# Varying a nanobody against a bacterial copper-binding protein

A methionine, lying in a short loop just ahead of an exposed strand, marks this site on a copper-binding protein from Burkholderiales. Other methionines and a proline lie nearby, with charged side chains around the edges. The binder is a nanobody of 125 residues.

Target sequence: MSIIKFLALSIFTAAAFHTAIAADHSMSATASASANSTNSDMTDGEVKKIDKSANKITLKHGDIKNLDMPGMTMVFRLKDPAVLDTFKVGDKVKFKAEKADGAIFATEIQVAK

Starting nanobody: DVQLVESGGGLVNPGGSLRLSCAASGRTSSLNLVGWFRQAPGKEREFVVAIYRNHPLPDAVSLEGRFTISRDNAKNTVYLQINSLRPEDTAVYYCASPPNGRYIDVSNPDDYDYWGQGTLVTVSS

Predicted structure:
Amino acid sequence: MSIIKFLALSIFTAAAFHTAIAADHSMSATASASANSTNSDMTDGEVKKIDKSANKITLKHGDIKNLDMPGMTMVFRLKDPAVLDTFKVGDKVKFKAEKADGAIFATEIQVAK
Amino acid sequence: DVQLVESGGGLVNPGGSLRLSCAASGRTSSLNLVGWFRQAPGKEREFVVAIYRNHPLPDAVSLEGRFTISRDNAKNTVYLQINSLRPEDTAVYYCASPPNGRYIDVSNPDDYDYWGQGTLVTVSS
Repeated sequence: MSIIKFLALSIFTAAAFHTAIAADHSMSATASASANSTNSDMTDGEVKKIDKSANKITLKHGDIKNLDMPGMTMVFRLKDPAVLDTFKVGDKVKFKAEKADGAIFATEIQVAK
Repeated sequence: DVQLVESGGGLVNPGGSLRLSCAASGRTSSLNLVGWFRQAPGKEREFVVAIYRNHPLPDAVSLEGRFTISRDNAKNTVYLQINSLRPEDTAVYYCASPPNGRYIDVSNPDDYDYWGQGTLVTVSS
């Protein structure tokens, strides 16, 4: 009597597919009555100095999460020098900070209401 | 308890290069913010450039990309590479740092607690 040695069927499908159906149940977990996601990724700042000839602006700013940087007052570079004409010392602003080519830039900078 | 020591200054010809070092020692294992300042004869100290952790921060004045700051965390040392040196770069260069976790104005020397004794850079004219 010989033993059957066999089989190698590995059919693998859909098992992970069931998890995706857990459906949009997460909506209730955010039962916090308001879903406010506007401008939540921008940083608050105050204009302390403007140097138009160097295309730089000094901002007293809050935490910058994408750089893991706490609030401080520091210089930022801008990509568009014309943007500096829209600000004055003392203005409250919102902006995004990004790092490009080893330098930190303030982008999407705008006067806050 | 935190001590900063600058080195690497000297006499150089115009167009030359120097690398300054700021070695930190003491009970703080690492300082988050380290800034470089310089003081030319008869002038006030001016902010040059700083580094926060591993992020070089923009300088307060245009240095035309001639100054590059970097850090070696294993050595607790911050470097300032100065290229294309000009006579107007002649100054005593200081490194400085505030205590970690304090809100500061990066360009204001009055906000820095720890100072090195400085290293002289002389660019011949």

Every structure and effect described here comes from a model, and none has been checked in the laboratory. Numbering runs sequentially along each chain and follows no antibody scheme.

The nanobody's CDR2 loop reaches the target's Met69, Pro70 and Met72, while CDR3 makes backbone hydrogen bonds with the target's Thr73. Each round makes one replacement in the nanobody and compares it with the working design, the best so far. Only an improvement is carried forward.

## Round 1: V106T

The binder's Val106, in CDR3, rests against the target's Met72 and Met74 and pairs its backbone with Thr73. What happens when threonine takes its place?

Prediction: The modelled interaction is about as strong as before, so valine stays. Threonine keeps the backbone pairing and trades the methionine contacts for another hydrogen bond to Thr73's backbone. The two are similar in size, and the polar gain may offset the nonpolar loss.

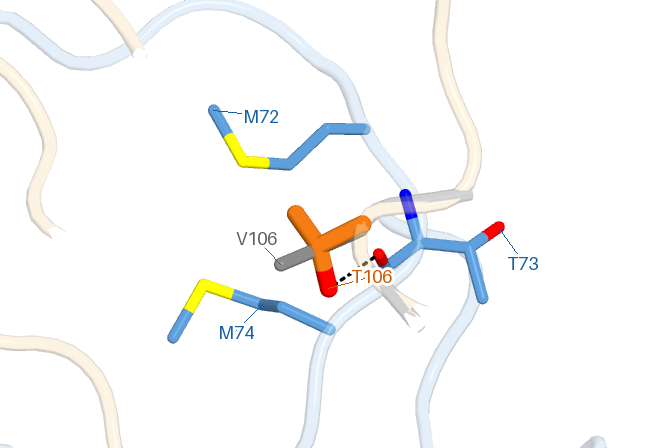
V106T beside the target's Met72, Thr73 and Met74, with the old side chain in gray, the new one in orange and target residues in blue. These views use one predicted model apiece and draw its polar contacts as dashes; some don't hold up in repeat predictions, and the text doesn't count them.

## Round 2: Y52A

In CDR2, the binder's Tyr52 lies against the target's Met69, Pro70 and Met72. How does the design fare with alanine here?

Prediction: Binding is expected to be greatly impaired. The model cannot place the nanobody reliably, so no new contacts can be described. A methyl group probably leaves bare the nonpolar surface that the ring covered.

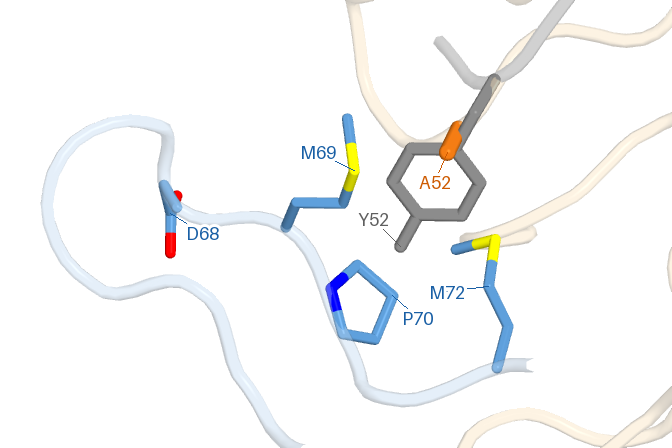
Y52A with the target's Asp68, Met69, Pro70 and Met72.

## Round 3: D59N

The binder's Asp59, in CDR2, forms a salt bridge and a backbone hydrogen bond with the target's Lys56. What follows from swapping it for neutral asparagine?

Prediction: The computed interaction hardly changes, and aspartate remains. The backbone bond survives, while the salt bridge goes, as does a bond from the binder's framework residue Val61 to Lys56. This charge pair seems to contribute little, perhaps because water competes for it.

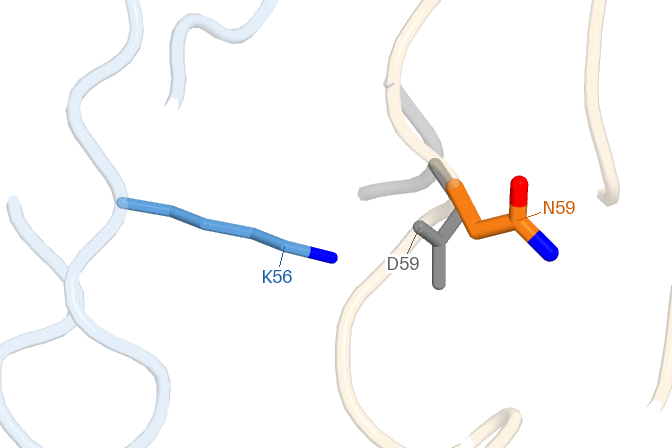
D59N next to the target's Lys56.

## Round 4: I104A

The binder's Ile104, in CDR3, meets the target's Thr73 through a hydrogen bond between backbones. What does trimming it to alanine do?

Prediction: Modelled binding stays level, and the replacement is not adopted. Alanine makes the same bond, although the binder's Val61 loses its link to the target's Lys56. The position apparently contributes through its main chain.

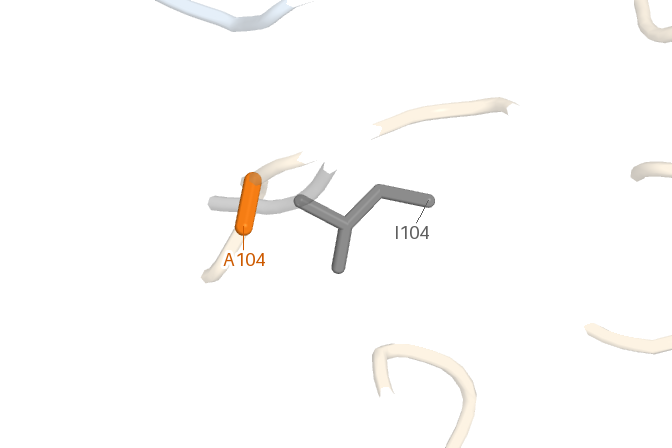
I104A, with no target residue near enough to be drawn.

## Round 5: Y52I

The binder's Tyr52 covers the target's Met69, Pro70 and Met72 with an aromatic ring. How does branched, nonpolar isoleucine compare?

Prediction: The modelled interaction gets much weaker. Isoleucine touches the same residues, but elsewhere the binder's Pro58 leaves the target's Val75, and the Asp59 salt bridge and Val61 bond to the target's Lys56 disappear. The branched shape may seat CDR2 differently, so nonpolar character alone seems insufficient.

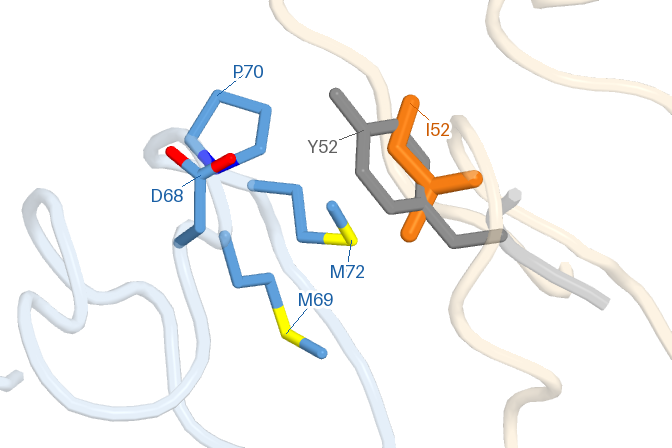
I52 in place of tyrosine (Y52I), near the target's Asp68, Met69, Pro70 and Met72.

## Round 6: Y52S

Besides the ring that meets the target's Met69, Pro70 and Met72, the binder's Tyr52 carries a hydroxyl. What is the effect of serine, a small residue with a hydroxyl of its own?

Prediction: The replacement is predicted to impair binding. Serine only grazes those residues, and the binder's Val61 loses its bond to the target's Lys56. Missing ring surface is the likely cause, though the contacts do not explain why serine costs less than isoleucine.

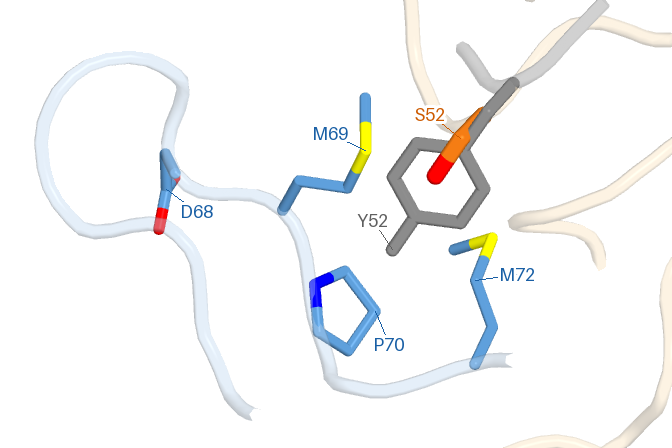
Y52S shown against the target's Asp68, Met69, Pro70 and Met72.

## Round 7: V106Q

The binder's Val106 sits against the target's Met72 and Met74, its backbone bonded to Thr73. What does longer, polar glutamine do there?

Prediction: Computed binding weakens sharply. Glutamine keeps Thr73 and Met74 and bonds to the target's Val75 backbone, but leaves Met72. The binder's Tyr52 also loses Met69 and Met72, and Asp59 loses its backbone bond to the target's Lys56. Since threonine is tolerated, length is a likelier problem than polarity.

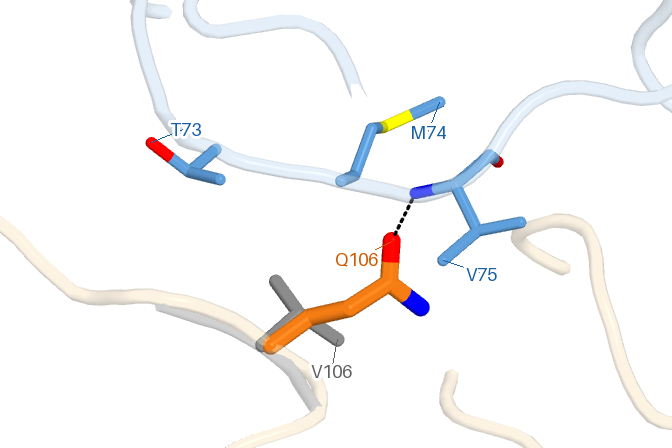
V106Q with the target's Thr73, Met74 and Val75, the old binder superimposed on the new pose.

## Round 8: L57F

The binder's Leu57, in CDR2, leans on the target's Met74. What changes with phenylalanine?

Prediction: The modelled interaction gets weaker. The ring reaches the target's Met69, Met72, Met74, Phe76 and Ile104. The binder's Phe47 gains Met74, and its His55 and Pro56 engage the target's Ile104 as Pro58 lets go of it. The extra contacts do not explain the decline, though the bulk may force the loop into a less favorable arrangement.

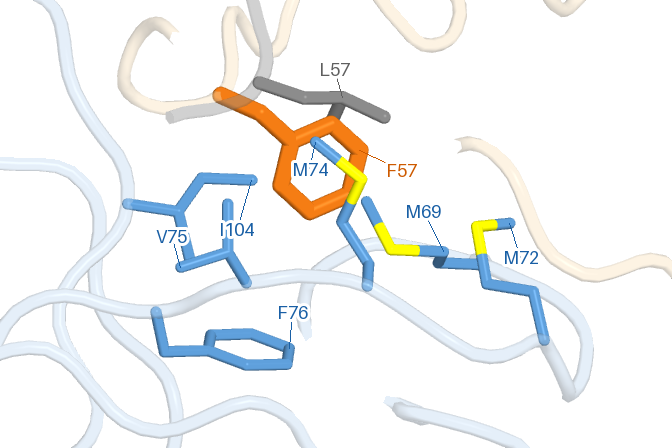
L57F among the target's Met69, Met72, Met74, Val75, Phe76 and Ile104.

## Round 9: Y52H

The ring of the binder's Tyr52 spans the target's Met69, Pro70 and Met72. How does histidine's smaller, more polar ring perform?

Prediction: Expected binding falls. Histidine reaches Pro70 and Met72 but misses Met69. The binder's His55, Val61 and Tyr103 lose hydrogen bonds to the target's Lys99, Lys56 and Thr73, respectively. Incomplete coverage here may unsettle distant parts of the interface.

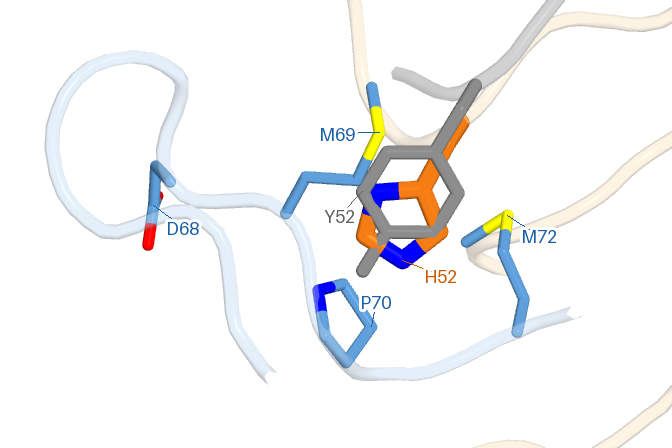
Y52H alongside the target's Asp68, Met69, Pro70 and Met72.

## Round 10: Y52D

The binder's Tyr52 is uncharged where it meets the target's Met69, Pro70 and Met72. What if it becomes aspartate?

Prediction: The model points to far weaker binding and finds no dependable arrangement for the complex. Aspartate removes the ring and would bring a negative charge to a nonpolar patch near the target's Asp68, both plausibly unfavorable.

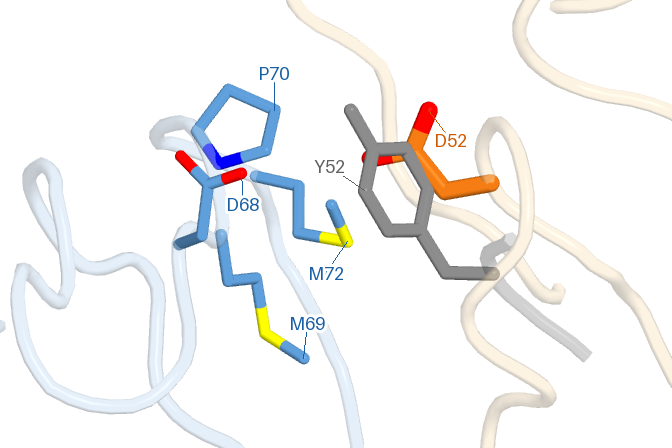
Y52D close to the target's Asp68, Met69, Pro70 and Met72.

## Round 11: V106I

The binder's Val106 contacts the target's Met72 and Met74 and the backbone of Thr73. What difference does isoleucine's extra carbon make?

Prediction: It weakens the modelled interaction. Isoleucine retains valine's contacts, but the binder's Tyr52 comes away from Met72, as it does with glutamine. Space here seems limited to something the size of valine or threonine.

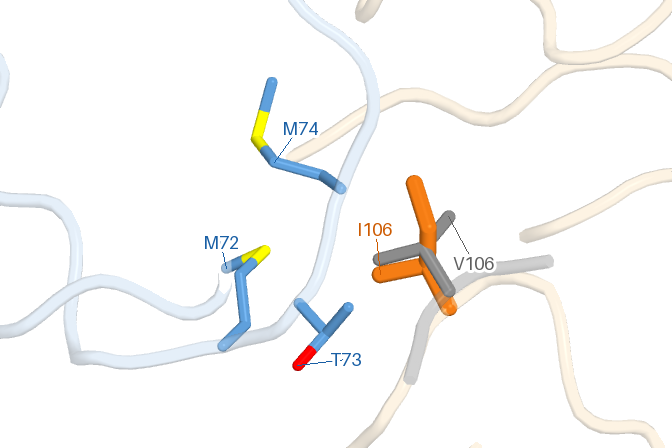
V106I facing the target's Met72, Thr73 and Met74.

## Round 12: Y103I

The binder's Tyr103, in CDR3, lies along the target's Lys60, Gly71 and Met72 and hydrogen-bonds to Thr73. How does isoleucine behave in its place?

Prediction: This is predicted to impair binding, leaving the starting nanobody as the working design. Isoleucine merely brushes Gly71 and Met72, losing Lys60 and Thr73, and the binder's Val61 drops its bond to the target's Lys56. The position probably suits a flat side chain that can hydrogen-bond.

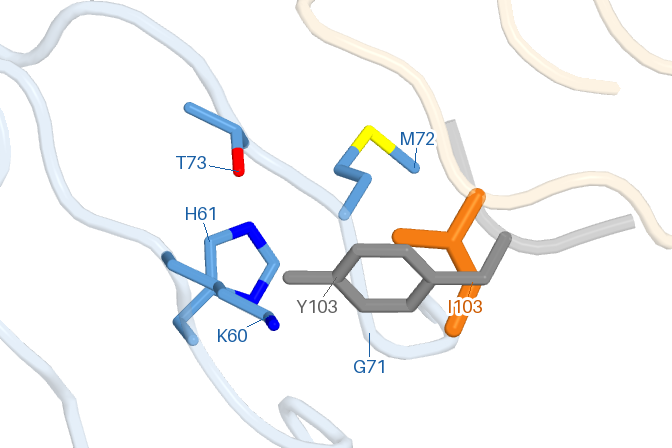
Y103I with the target's Lys60, His61, Gly71, Met72 and Thr73.

## Round 13: P58E

The binder's Pro58, in CDR2, nestles against the target's Val75, Phe76, Arg77 and Ile104. What comes of introducing glutamate?

Prediction: The modelled interaction gets stronger, and P58E enters the working design. Glutamate forms salt bridges with the target's Lys56 and Arg77 and still lies against Val75 and Arg77. The binder's Val61 exchanges its Lys56 bond for contact with the target's Ala54. A negative charge between positive neighbors probably outweighs the lost Phe76 and Ile104 contacts.

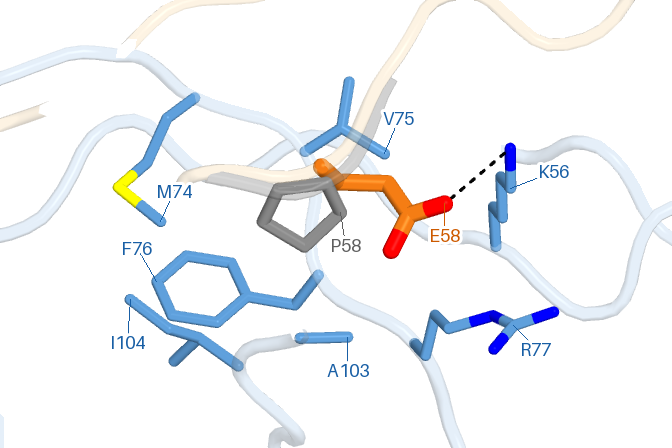
P58E amid the target's Lys56, Met74, Val75, Phe76, Arg77, Ala103 and Ile104.

## Round 14: N54R

In the working design, the binder's Asn54 in CDR2 makes a backbone hydrogen bond to the target's Lys99. What does arginine bring?

Prediction: Computed binding is essentially unchanged, so asparagine stays. Arginine has only marginal contact with Lys99. The binder's Tyr103 gains a bond to the target's Met72 backbone, and Val61 leaves the target's Ala54. The side chain at this position seems peripheral.

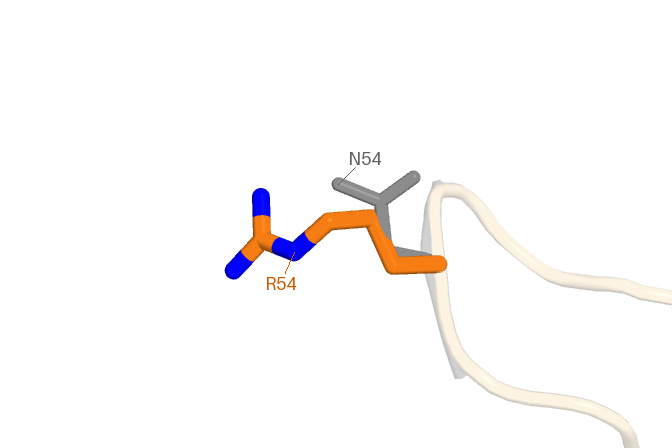
N54R, with no target residue within drawing range.

## Round 15: L57F

With Glu58 now beside it, the binder's Leu57 still touches the target's Met74. How does phenylalanine fare in this setting?

Prediction: Once more the modelled interaction gets weaker. The ring contacts the target's Met69, Met72, Met74 and Ile104, and the binder's Tyr103 gains a bond to Met72's backbone. However, the binder's Tyr52 loses Met72 and Glu58 loses the target's Val75, suggesting that the ring crowds its neighbors.

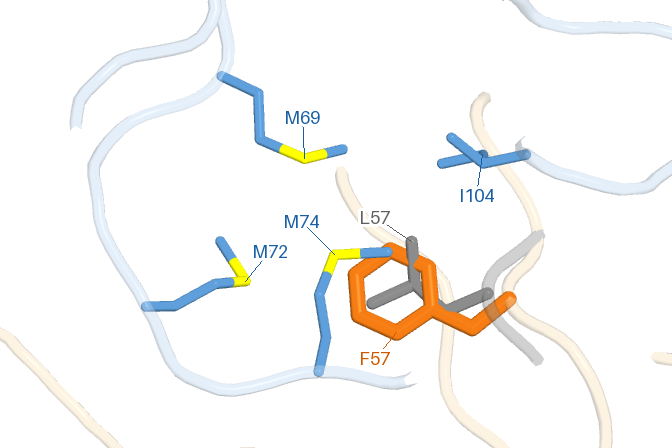
L57F with the target's Met69, Met72, Met74 and Ile104, the old binder overlaid on the new pose.

## Round 16: R53P

The binder's Arg53, in CDR2, forms a salt bridge with the target's Asp68. What happens with proline?

Prediction: The model shows no clear change in binding, and arginine is retained. Proline makes no lasting target contact. The binder's Tyr103 gains bonds to the target's His61 and Met72 backbones, while Tyr52 and Glu58 lose the target's Met69 and Val75, respectively. The salt bridge appears dispensable, or its loss is compensated.

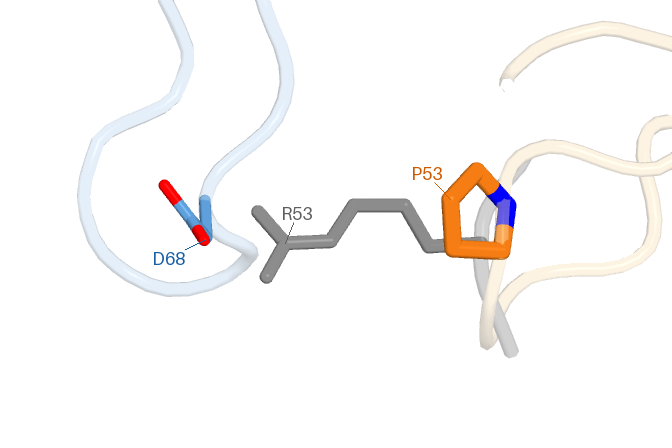
R53P near the target's Asp68.

## Round 17: R53Y

The binder's Arg53 again starts out paired with the target's Asp68. What is the result with tyrosine?

Prediction: Binding is expected to suffer. Tyrosine finds no stable partner. The binder's Glu58 gains the target's Phe76, but His55 loses the target's Met69 and Tyr103 loses its bond to the Thr73 backbone. Proline also gives up the salt bridge, so these indirect shifts may be what matters.

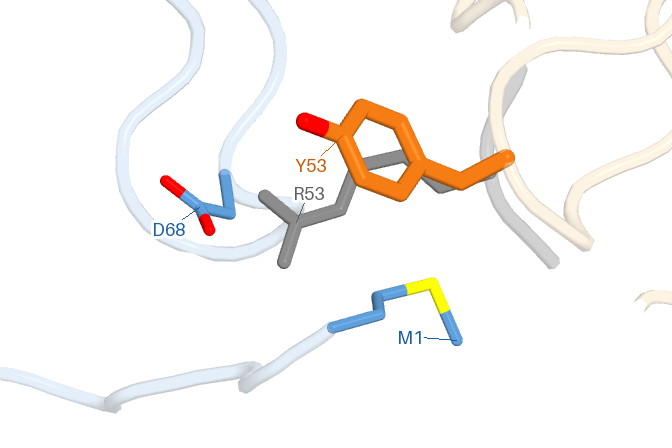
R53Y with the target's Met1 and Asp68.

## Round 18: D105L

The binder's Asp105, in CDR3, rests against the target's Thr73. What does nonpolar leucine do here?

Prediction: The replacement is predicted to impair binding and is set aside. Leucine touches Thr73 too, while the binder's His55 loses the target's Met69. The contacts offer little explanation; leucine may simply find too little nonpolar surface to cover.

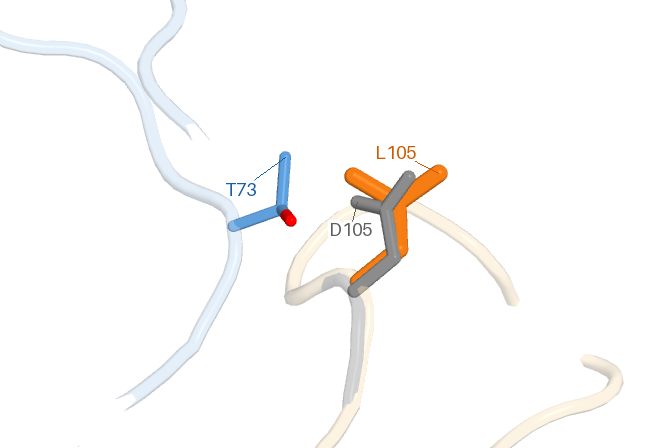
D105L beside the target's Thr73.

## Round 19: Y103H

In the working design, the binder's Tyr103 lies along the target's Lys60, Gly71 and Met72 and hydrogen-bonds to Thr73, including its backbone. How does histidine compare?

Prediction: The replacement is predicted to improve binding and is kept. Histidine preserves all those contacts, although the binder's Asn54 loses its bond to the target's Lys99, and His55 parts from the target's Leu67 and Met69. Unlike isoleucine, histidine is flat and can hydrogen-bond. Its smaller ring may fit better, but the contacts alone do not account for the gain.

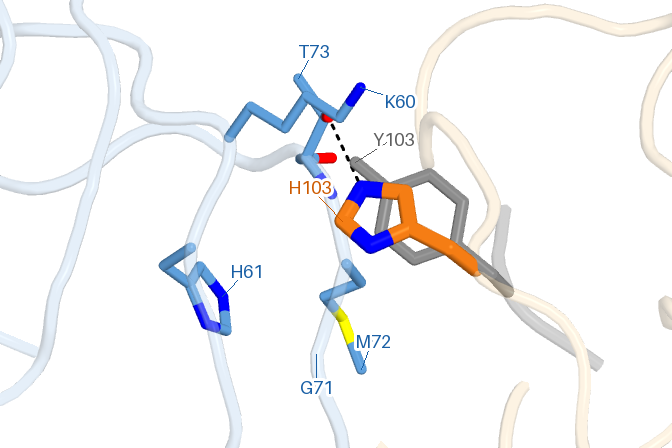
Y103H next to the target's Lys60, His61, Gly71, Met72 and Thr73.

## The resulting design

The best design overall carries P58E and Y103H. Its modelled interaction is much stronger than the starting nanobody's, and the interface is predicted with confidence.

Final sequence: DVQLVESGGGLVNPGGSLRLSCAASGRTSSLNLVGWFRQAPGKEREFVVAIYRNHPLEDAVSLEGRFTISRDNAKNTVYLQINSLRPEDTAVYYCASPPNGRHIDVSNPDDYDYWGQGTLVTVSS

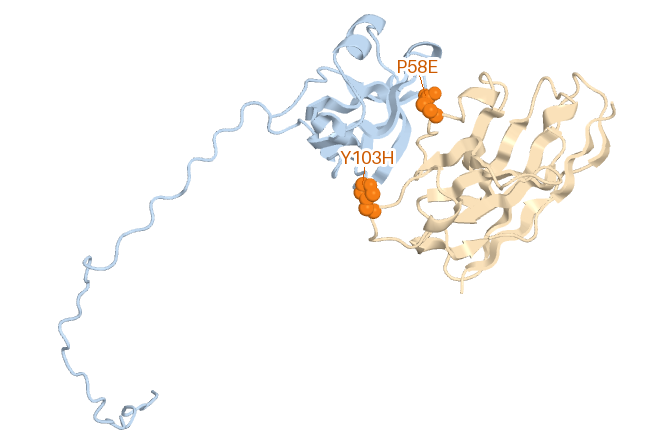
The whole final complex, with the target in pale blue, the binder in pale orange and side chains that differ from the start as orange spheres.

## What this target wants from a binder

The predictions favor tyrosine at binder position 52, covering the target's Met69, Pro70 and Met72; every alternative tried does worse. They favor glutamate at 58, between the target's Lys56 and Arg77, and a hydrogen-bonding ring at 103, preferably histidine, along the target's Lys60, Gly71, Met72 and Thr73.

Binder positions 104 and 106 pair their backbones with the target's Thr73. Alanine suffices at 104, while 106 suits compact valine or threonine. Leucine is preferred at 57, against the target's Met74. The salt bridges from binder positions 53 and 59 look optional, and 54 accepts arginine.

The predictions argue against longer side chains at binder position 106, phenylalanine at 57, tyrosine at 53, isoleucine at 103 and leucine at 105. Around these methionines, they favor side chains that leave their neighbors in place over those that simply touch more of the target.